User: The target is the N-terminal Ras-GEF domain of Caenorhabditis elegans Rap guanine nucleotide exchange factor 1.

Target sequence: CGYSVMAGKAEKILEYVLETRIDALGDDISELDVFVEDFILTHDAFMPDNTVCNFLKSYYFRTPYRATRDSITDSCTEEVRCKRRVVQFVYVWCSLLRVNFFLNPVTNSFVEELFCHVIDDRKRLGGMEDILTRIGSIR

Starting antibody Fv, numbered sequentially along each chain: VH: QVQLVQSGAEVKKPGASVKVSCKAFGYTGKYLDIHWVRQAPGQGLEWVGWIVIQIDWQRYAQKFQGRVTMTRDTSISTAYMELSRLRSDDTAVYYCARGNKKLKNAFDSWGQGTMVTVSS VL: DIQMTQSPSSVSASVGDRVTIACQASQYISSRLNWYQQRPGKAPQLLIYAASRLYSGVPSRFSGSGSGTDFTLTINSLQPEDFATYYCQQRYRLPFTFGGGTKLEIK

Predicted complex (target, then binder):
Amino acid sequence: CGYSVMAGKAEKILEYVLETRIDALGDDISELDVFVEDFILTHDAFMPDNTVCNFLKSYYFRTPYRATRDSITDSCTEEVRCKRRVVQFVYVWCSLLRVNFFLNPVTNSFVEELFCHVIDDRKRLGGMEDILTRIGSIR
Amino acid sequence: QVQLVQSGAEVKKPGASVKVSCKAFGYTGKYLDIHWVRQAPGQGLEWVGWIVIQIDWQRYAQKFQGRVTMTRDTSISTAYMELSRLRSDDTAVYYCARGNKKLKNAFDSWGQGTMVTVSS
Amino acid sequence: DIQMTQSPSSVSASVGDRVTIACQASQYISSRLNWYQQRPGKAPQLLIYAASRLYSGVPSRFSGSGSGTDFTLTINSLQPEDFATYYCQQRYRLPFTFGGGTKLEIK
């Protein structure tokens, strides 16, 4: 049906959002990016909330490989970057929708799940403090 | 360093269409954000629209909605802007520019411009 | 649409002078403002992004400041190559509007 074709394209759009638009916000996460706003306000027409959350979870756990320098340090940096992208997107998503984000059981449950993952990952990964602070501020 | 090379000047009659190309060289990123900006003779800069080539996503200024179409060919790293139902006040230099995520998506590379002249 | 008002529309100055160009947005745009330089017959070139961050290769005599609605571009000790037209651009809401430009001319 239409959702399976749109889901493939939708995942490419969301990946672009995470890797380009969210990254460009940097530490200035209180500022809304026009592309991100457009995605959040219109995605339910082509990518249901549970599909968005499933993709975000998949992306959160990515371990990209880069053979540039000390592989242990480089690998942790790239892994943490993926986690930061997801948490920052969720922060923006929550900030835009406010109370409606938490009234939605799918997105509310996802935030709680994500928080637990960040807590667990902090035990083995350095550089997670900003991410923990961010996800904690959403709850 | 990214370089953007545009197609040559065009002379058109009112009511016709024009299609301008913008080919990117030397970029290494996964995505290419191309914006189109025009400048009428002796006038300022006006944003026309935006295409993200790899995901085929576009947005246009409302002024141009219905008359502009932005497309691409990812195999040759080229973006296109087509403007239809041309009027004399569409006479302008049309620039393409790349948004760079490392610079908060500022336009850090510009094409040389394409002069489009609409005259009867 | 967010209107961007630049002042002055033109200014005459001498080499070595200090020039300040103002840009005002019709509504809050945070620090989402860029400055471009355009020499006659050439494409615009990025000078400053995010209101105050100097683009690589741009001389340190250029600086930007401001946040919210009021922004300035300052050029210390003008050089001959600085005589050009300068544009601000907001990148806060679509369409990404430009100011009307400030033409800097040699006195």

Model: All structures and binding effects here are computed predictions, not measurements.

User: Before I order heavy-chain lysine 30 to histidine, is it predicted to hurt binding?

Model: Yes, predicted binding suffers. Lys30 in CDR-H1 forms salt bridges with target Glu15 and Glu19. Histidine, shorter and mostly uncharged, holds no steady contact, and the binder shifts.

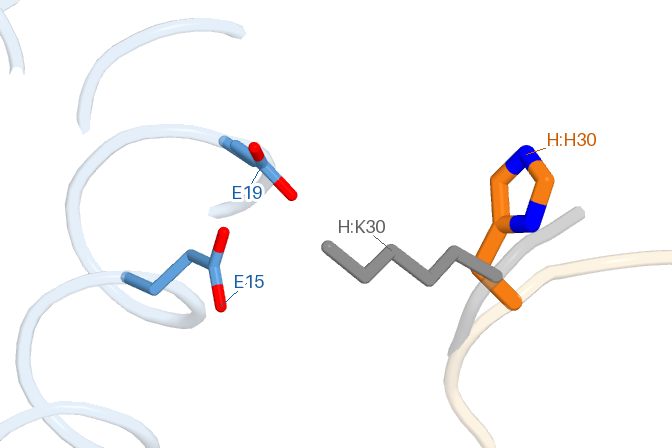
Heavy-chain lysine 30 (gray) to histidine (orange), with target Glu15 and Glu19 (blue). Here and below, any dashes link polar atoms that lie close in one sampled model; the text counts only contacts that most of the models share.

User: Would one expect heavy-chain asparagine 105 to isoleucine to weaken binding?

Model: Yes, much weaker binding is expected. Asn105 in CDR-H3 brushes target Thr20, Arg21, Ala24 and Asp33. A branched hydrophobe may suit this largely polar spot poorly, but the mutant has no reliable pose to inspect.

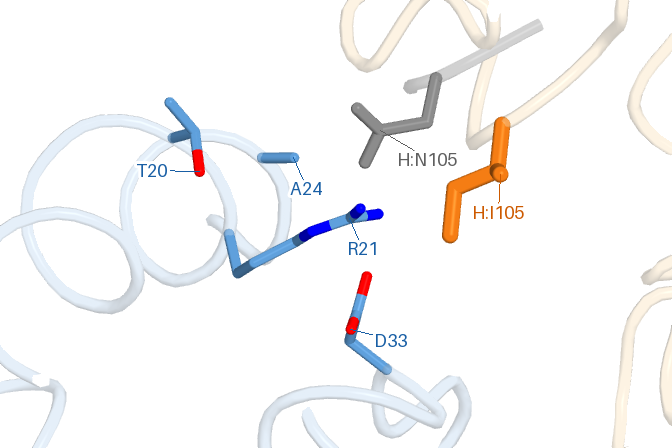
Heavy-chain asparagine 105 to isoleucine, with target Thr20, Arg21, Ala24 and Asp33.

User: Tell me what heavy-chain tryptophan 50 to glycine does to affinity.

Model: It lowers predicted affinity. Trp50 in CDR-H2 rests against target Arg21, Val34 and Phe35, contacts glycine cannot replace. The binder shifts and loses hydrogen bonds to target Tyr16 and Glu19, suggesting that the ring helps position it.

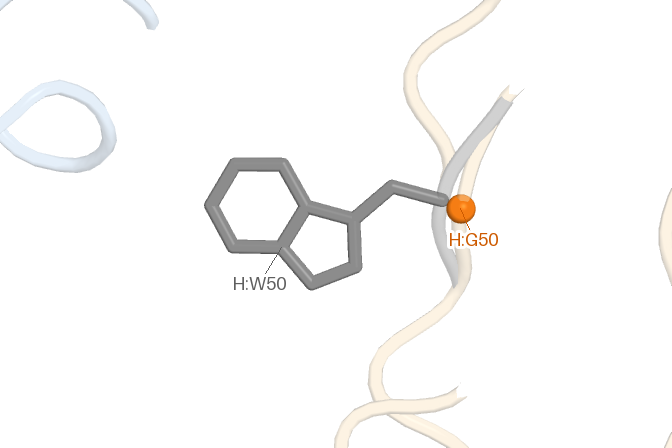
Heavy-chain tryptophan 50 to glycine, with the old binder overlaid on the new pose.

User: A basic question: what does heavy-chain tryptophan 57 to phenylalanine do?

Model: It sharply reduces predicted affinity. Trp57 in CDR-H2 lies against target Phe35. The smaller ring may cover too little surface, though this mutant cannot be placed with confidence.

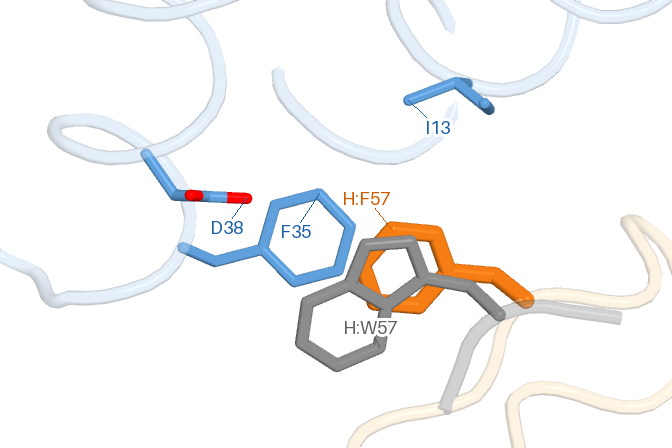
Heavy-chain tryptophan 57 to phenylalanine, with target Ile13, Phe35 and Asp38.

User: My colleague thinks heavy-chain arginine 59 to histidine weakens binding. Do the predictions agree?

Model: Yes, the predicted loss is large. Arg59 in CDR-H2 forms a salt bridge with target Asp38. Histidine hydrogen-bonds to that aspartate and meets target Phe35, which apparently cannot make up for the charge pair.

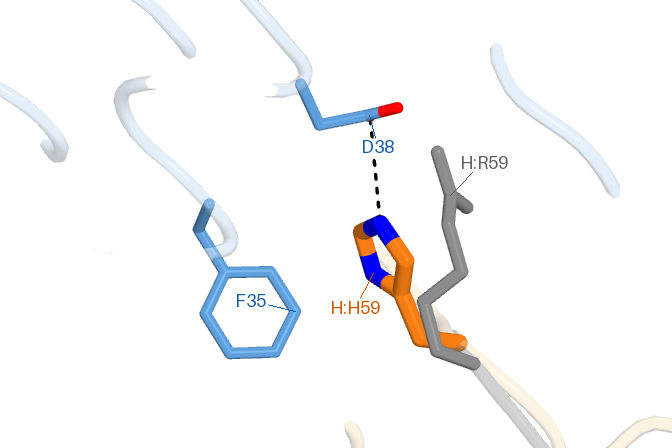
Heavy-chain arginine 59 to histidine, with target Phe35 and Asp38.

User: Before heavy-chain aspartate 33 to glutamate goes on the order sheet, does it hurt?

Model: No, it is predicted to be essentially neutral, so the start remains the best design so far. Asp33 in CDR-H1 contacts and hydrogen-bonds to target Tyr16, and forms a salt bridge with target Arg21. Glutamate trades Tyr16 for target Phe35 but keeps the bridge, which may be what matters most.

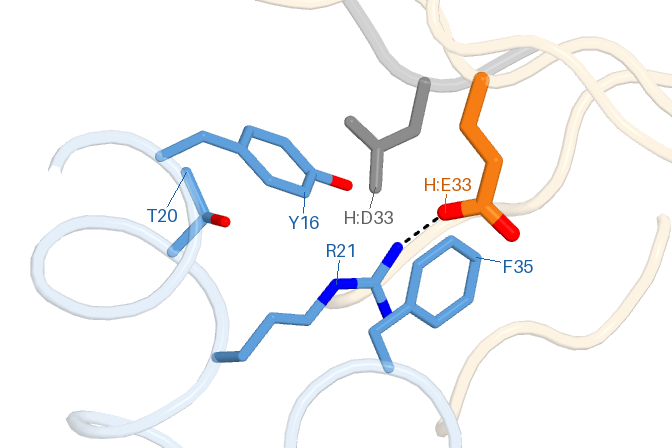
Heavy-chain aspartate 33 to glutamate, with target Tyr16, Arg21 and Phe35.

User: Would one anticipate weaker binding from heavy-chain isoleucine 55 to tryptophan?

Model: Yes, far weaker binding is predicted. Ile55 in CDR-H2 nestles against Lys12, Ile13 and Tyr16 on a target helix. Tryptophan may be too bulky, although no dependable pose emerges to show it.

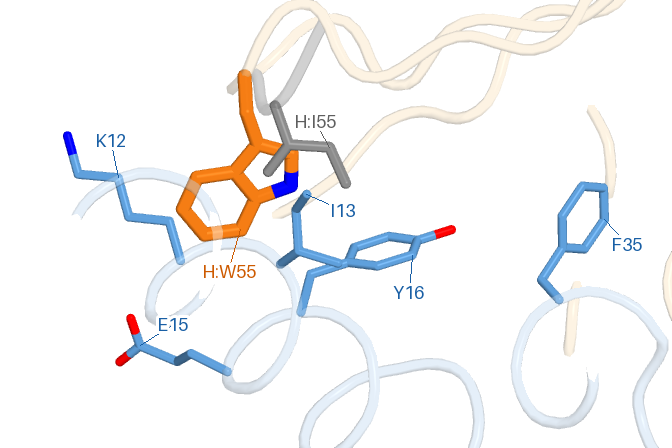
Heavy-chain isoleucine 55 to tryptophan, with target Lys12, Ile13 and Tyr16.

User: Tell me how light-chain tyrosine 92 to arginine affects affinity.

Model: It raises predicted affinity, making this the best design so far and the basis for what follows. Tyr92 in CDR-L3 grazes target Val34, and arginine grazes target Leu32 and Val34. Such faint contacts do not explain the gain, though positive charge may suit nearby target Glu31 and Glu37.

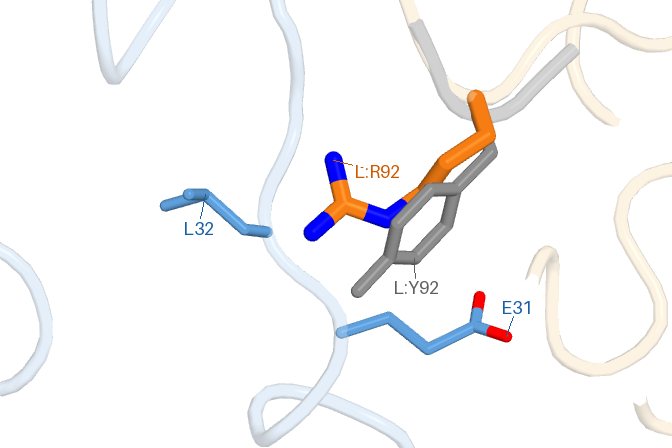
Light-chain tyrosine 92 to arginine, with target Glu31 and Leu32.

User: Put simply, what does heavy-chain valine 52 to isoleucine do?

Model: It greatly reduces computed affinity. Val52 in CDR-H2 sits against target Tyr16, and isoleucine also reaches target Phe35. However, heavy-chain Asp33 and Trp50 lose packing against target Tyr16 and Val34, respectively, so the extra carbon may crowd its neighbors.

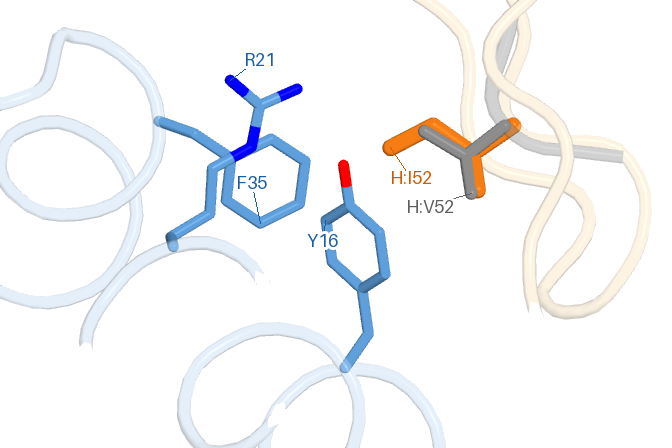
Heavy-chain valine 52 to isoleucine, with target Tyr16, Arg21 and Phe35.

User: Does light-chain serine 30 to histidine weaken binding, as my colleague suspects?

Model: No, predicted binding is comparable, and serine stays. Ser30 in CDR-L1 hydrogen-bonds to target Glu31, while histidine leans against it, apparently an even trade.

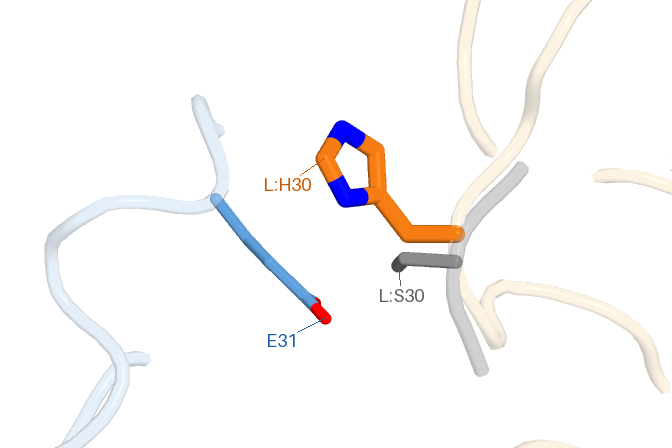
Light-chain serine 30 to histidine, with target Glu31.

User: Before I order heavy-chain tyrosine 31 to isoleucine, does it hurt binding?

Model: Yes, modelled binding suffers. Tyr31 in CDR-H1 rests on target Tyr16 and hydrogen-bonds to target Glu19. Isoleucine, lacking both ring and hydroxyl, meets target Thr20 and Arg21 instead. The binder moves, and heavy-chain Lys30 loses both salt bridges.

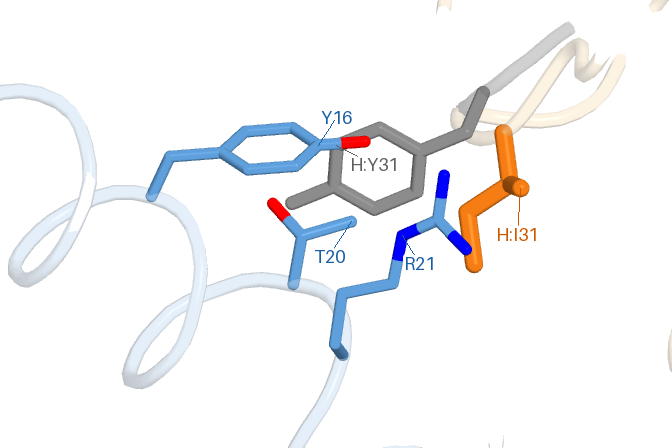
Heavy-chain tyrosine 31 to isoleucine, the old binder overlaid on the new pose, with target Tyr16, Thr20 and Arg21.

User: Would one expect the light-chain serine 31 to arginine mutant to trail the best design so far?

Model: No, comparable binding is expected, and the mutation is not kept. Either side chain at this CDR-L1 position only skims target Glu31, so the added charge finds no steady partner.

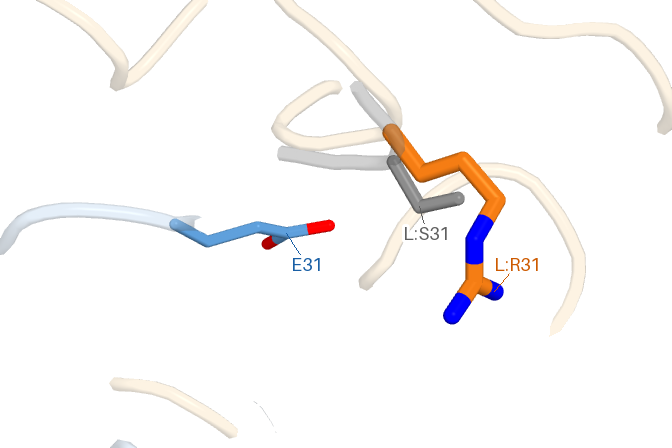
Light-chain serine 31 to arginine, with target Glu31.

User: Tell me what heavy-chain lysine 104 to isoleucine does to affinity.

Model: It leaves predicted affinity about unchanged, so lysine stays. Lys104 in CDR-H3 hydrogen-bonds to the backbone of target Ala24 and Leu25, whereas isoleucine hardly reaches Ala24. Those bonds may count for little, or new packing elsewhere may compensate.

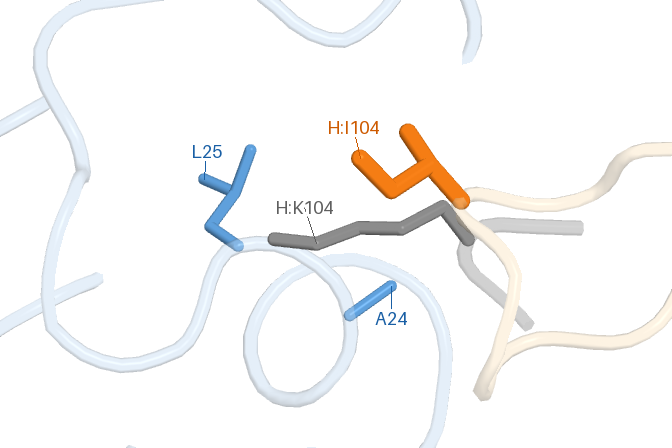
Heavy-chain lysine 104 to isoleucine, with target Ala24 and Leu25.

User: In plain terms, what does heavy-chain valine 52 to tryptophan do?

Model: It reduces predicted affinity severely. Tryptophan keeps valine's contact with target Tyr16 and adds target Lys12. But heavy-chain Asp33 loses its salt bridge to target Arg21, and heavy-chain Trp50 leaves target Arg21 and Val34. As with isoleucine, bulk here seems to disturb the neighbors.

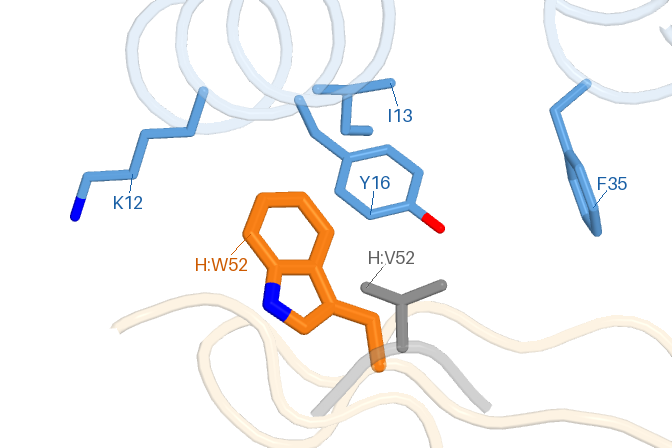
Heavy-chain valine 52 to tryptophan, with target Lys12, Ile13, Tyr16 and Phe35.

User: My colleague expects poorer binding from heavy-chain aspartate 33 to methionine. Is that the prediction?

Model: Yes, predicted binding is far poorer. Methionine lies against target Phe35, giving up aspartate's contacts with target Tyr16 and Arg21. Since glutamate also leaves Tyr16 yet is tolerated, the lost salt bridge is the likelier cause.

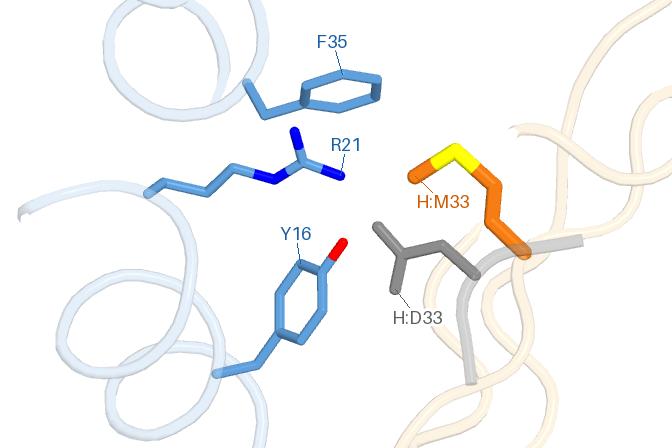
Heavy-chain aspartate 33 to methionine, with target Tyr16, Arg21 and Phe35.

User: Before I add heavy-chain lysine 101 to valine to the order, does it hurt?

Model: No, it is predicted to help, and it joins light-chain Arg92 in the best design so far. Lys101 in CDR-H3 contacts target Thr20, hydrogen-bonds to the target's Glu19 backbone and pairs with its Asp23, but sits near positively charged target Arg85. Valine fits against target Thr20, Arg21 and Ala24. Heavy-chain Lys104 also gains a salt bridge to target Glu31, and heavy-chain Asn105 a hydrogen bond to target Arg21. Closer packing and less repulsion may both contribute.

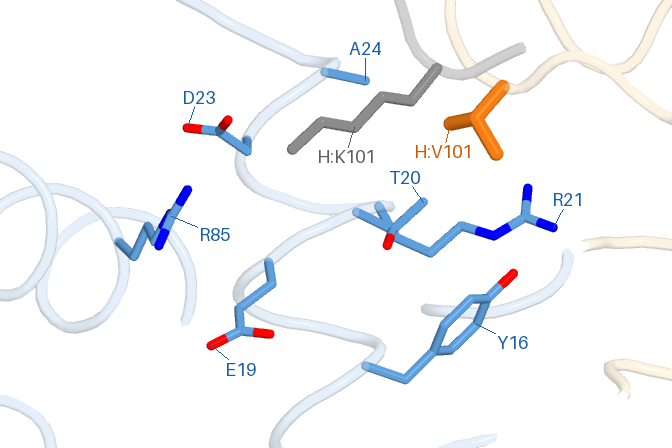
Heavy-chain lysine 101 to valine, with target Glu19, Thr20, Arg21, Asp23, Ala24 and Arg85.

User: Would one anticipate weaker binding from heavy-chain asparagine 105 to aspartate?

Model: No, better binding is expected, and the mutation is kept. Asparagine's hydrogen bond to target Arg21 becomes a salt bridge with little change in side-chain size. That apparently outweighs the nearby negative charge of target Asp33 and the lost contact between heavy-chain Val101 and target Ala24.

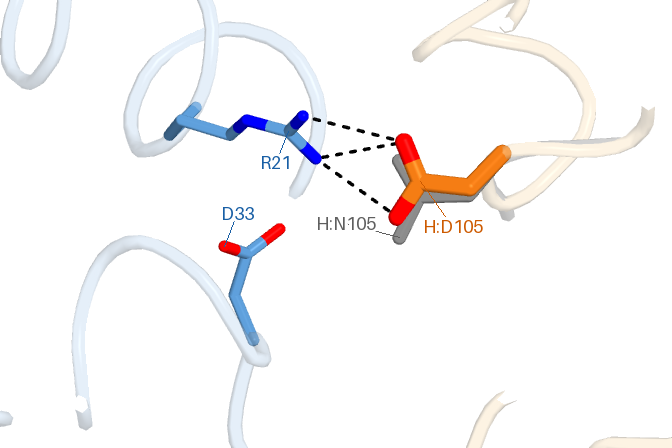
Heavy-chain asparagine 105 to aspartate, with target Arg21 and Asp33.

User: Which design is best overall?

Model: The one combining light-chain tyrosine 92 to arginine, heavy-chain lysine 101 to valine and heavy-chain asparagine 105 to aspartate. It is predicted to bind far better than the start, with a confidently modelled interface.

Final design: VH: QVQLVQSGAEVKKPGASVKVSCKAFGYTGKYLDIHWVRQAPGQGLEWVGWIVIQIDWQRYAQKFQGRVTMTRDTSISTAYMELSRLRSDDTAVYYCARGNVKLKDAFDSWGQGTMVTVSS VL: DIQMTQSPSSVSASVGDRVTIACQASQYISSRLNWYQQRPGKAPQLLIYAASRLYSGVPSRFSGSGSGTDFTLTINSLQPEDFATYYCQQRRRLPFTFGGGTKLEIK

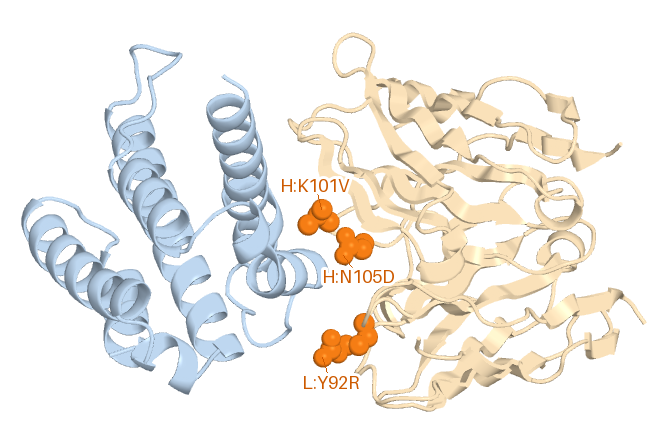
The final complex, with the target pale blue, the binder pale orange and the mutated side chains as orange spheres.

User: What does this target want from a binder?

Model: The predictions favor acidic side chains at heavy-chain positions 33 and 105 to pair with target Arg21, with compact heavy-chain Val101 alongside. They also favor a close fit over target Ile13, Tyr16 and Phe35, supplied by the heavy chain's aromatic Tyr31, Trp50 and Trp57 and smaller Val52 and Ile55. Light-chain Leu94 and Phe96 cover target Val34, though neither is varied here.

Around this core, long positive side chains suit the target's acids. Heavy-chain Lys30 and Arg59 pair with target Glu19 and Asp38. In the final model, light-chain Arg32 and Arg91 pair with target Glu31, and light-chain Arg92 and Arg93 with target Glu37. Light-chain positions 30 and 31 and heavy-chain position 104 tolerate the mutations tried.

On the heavy chain, the predictions argue against enlarging Val52 or Ile55, shrinking the three aromatics, replacing Lys30 or Arg59 with histidine, or putting hydrophobic side chains at positions 33 or 105.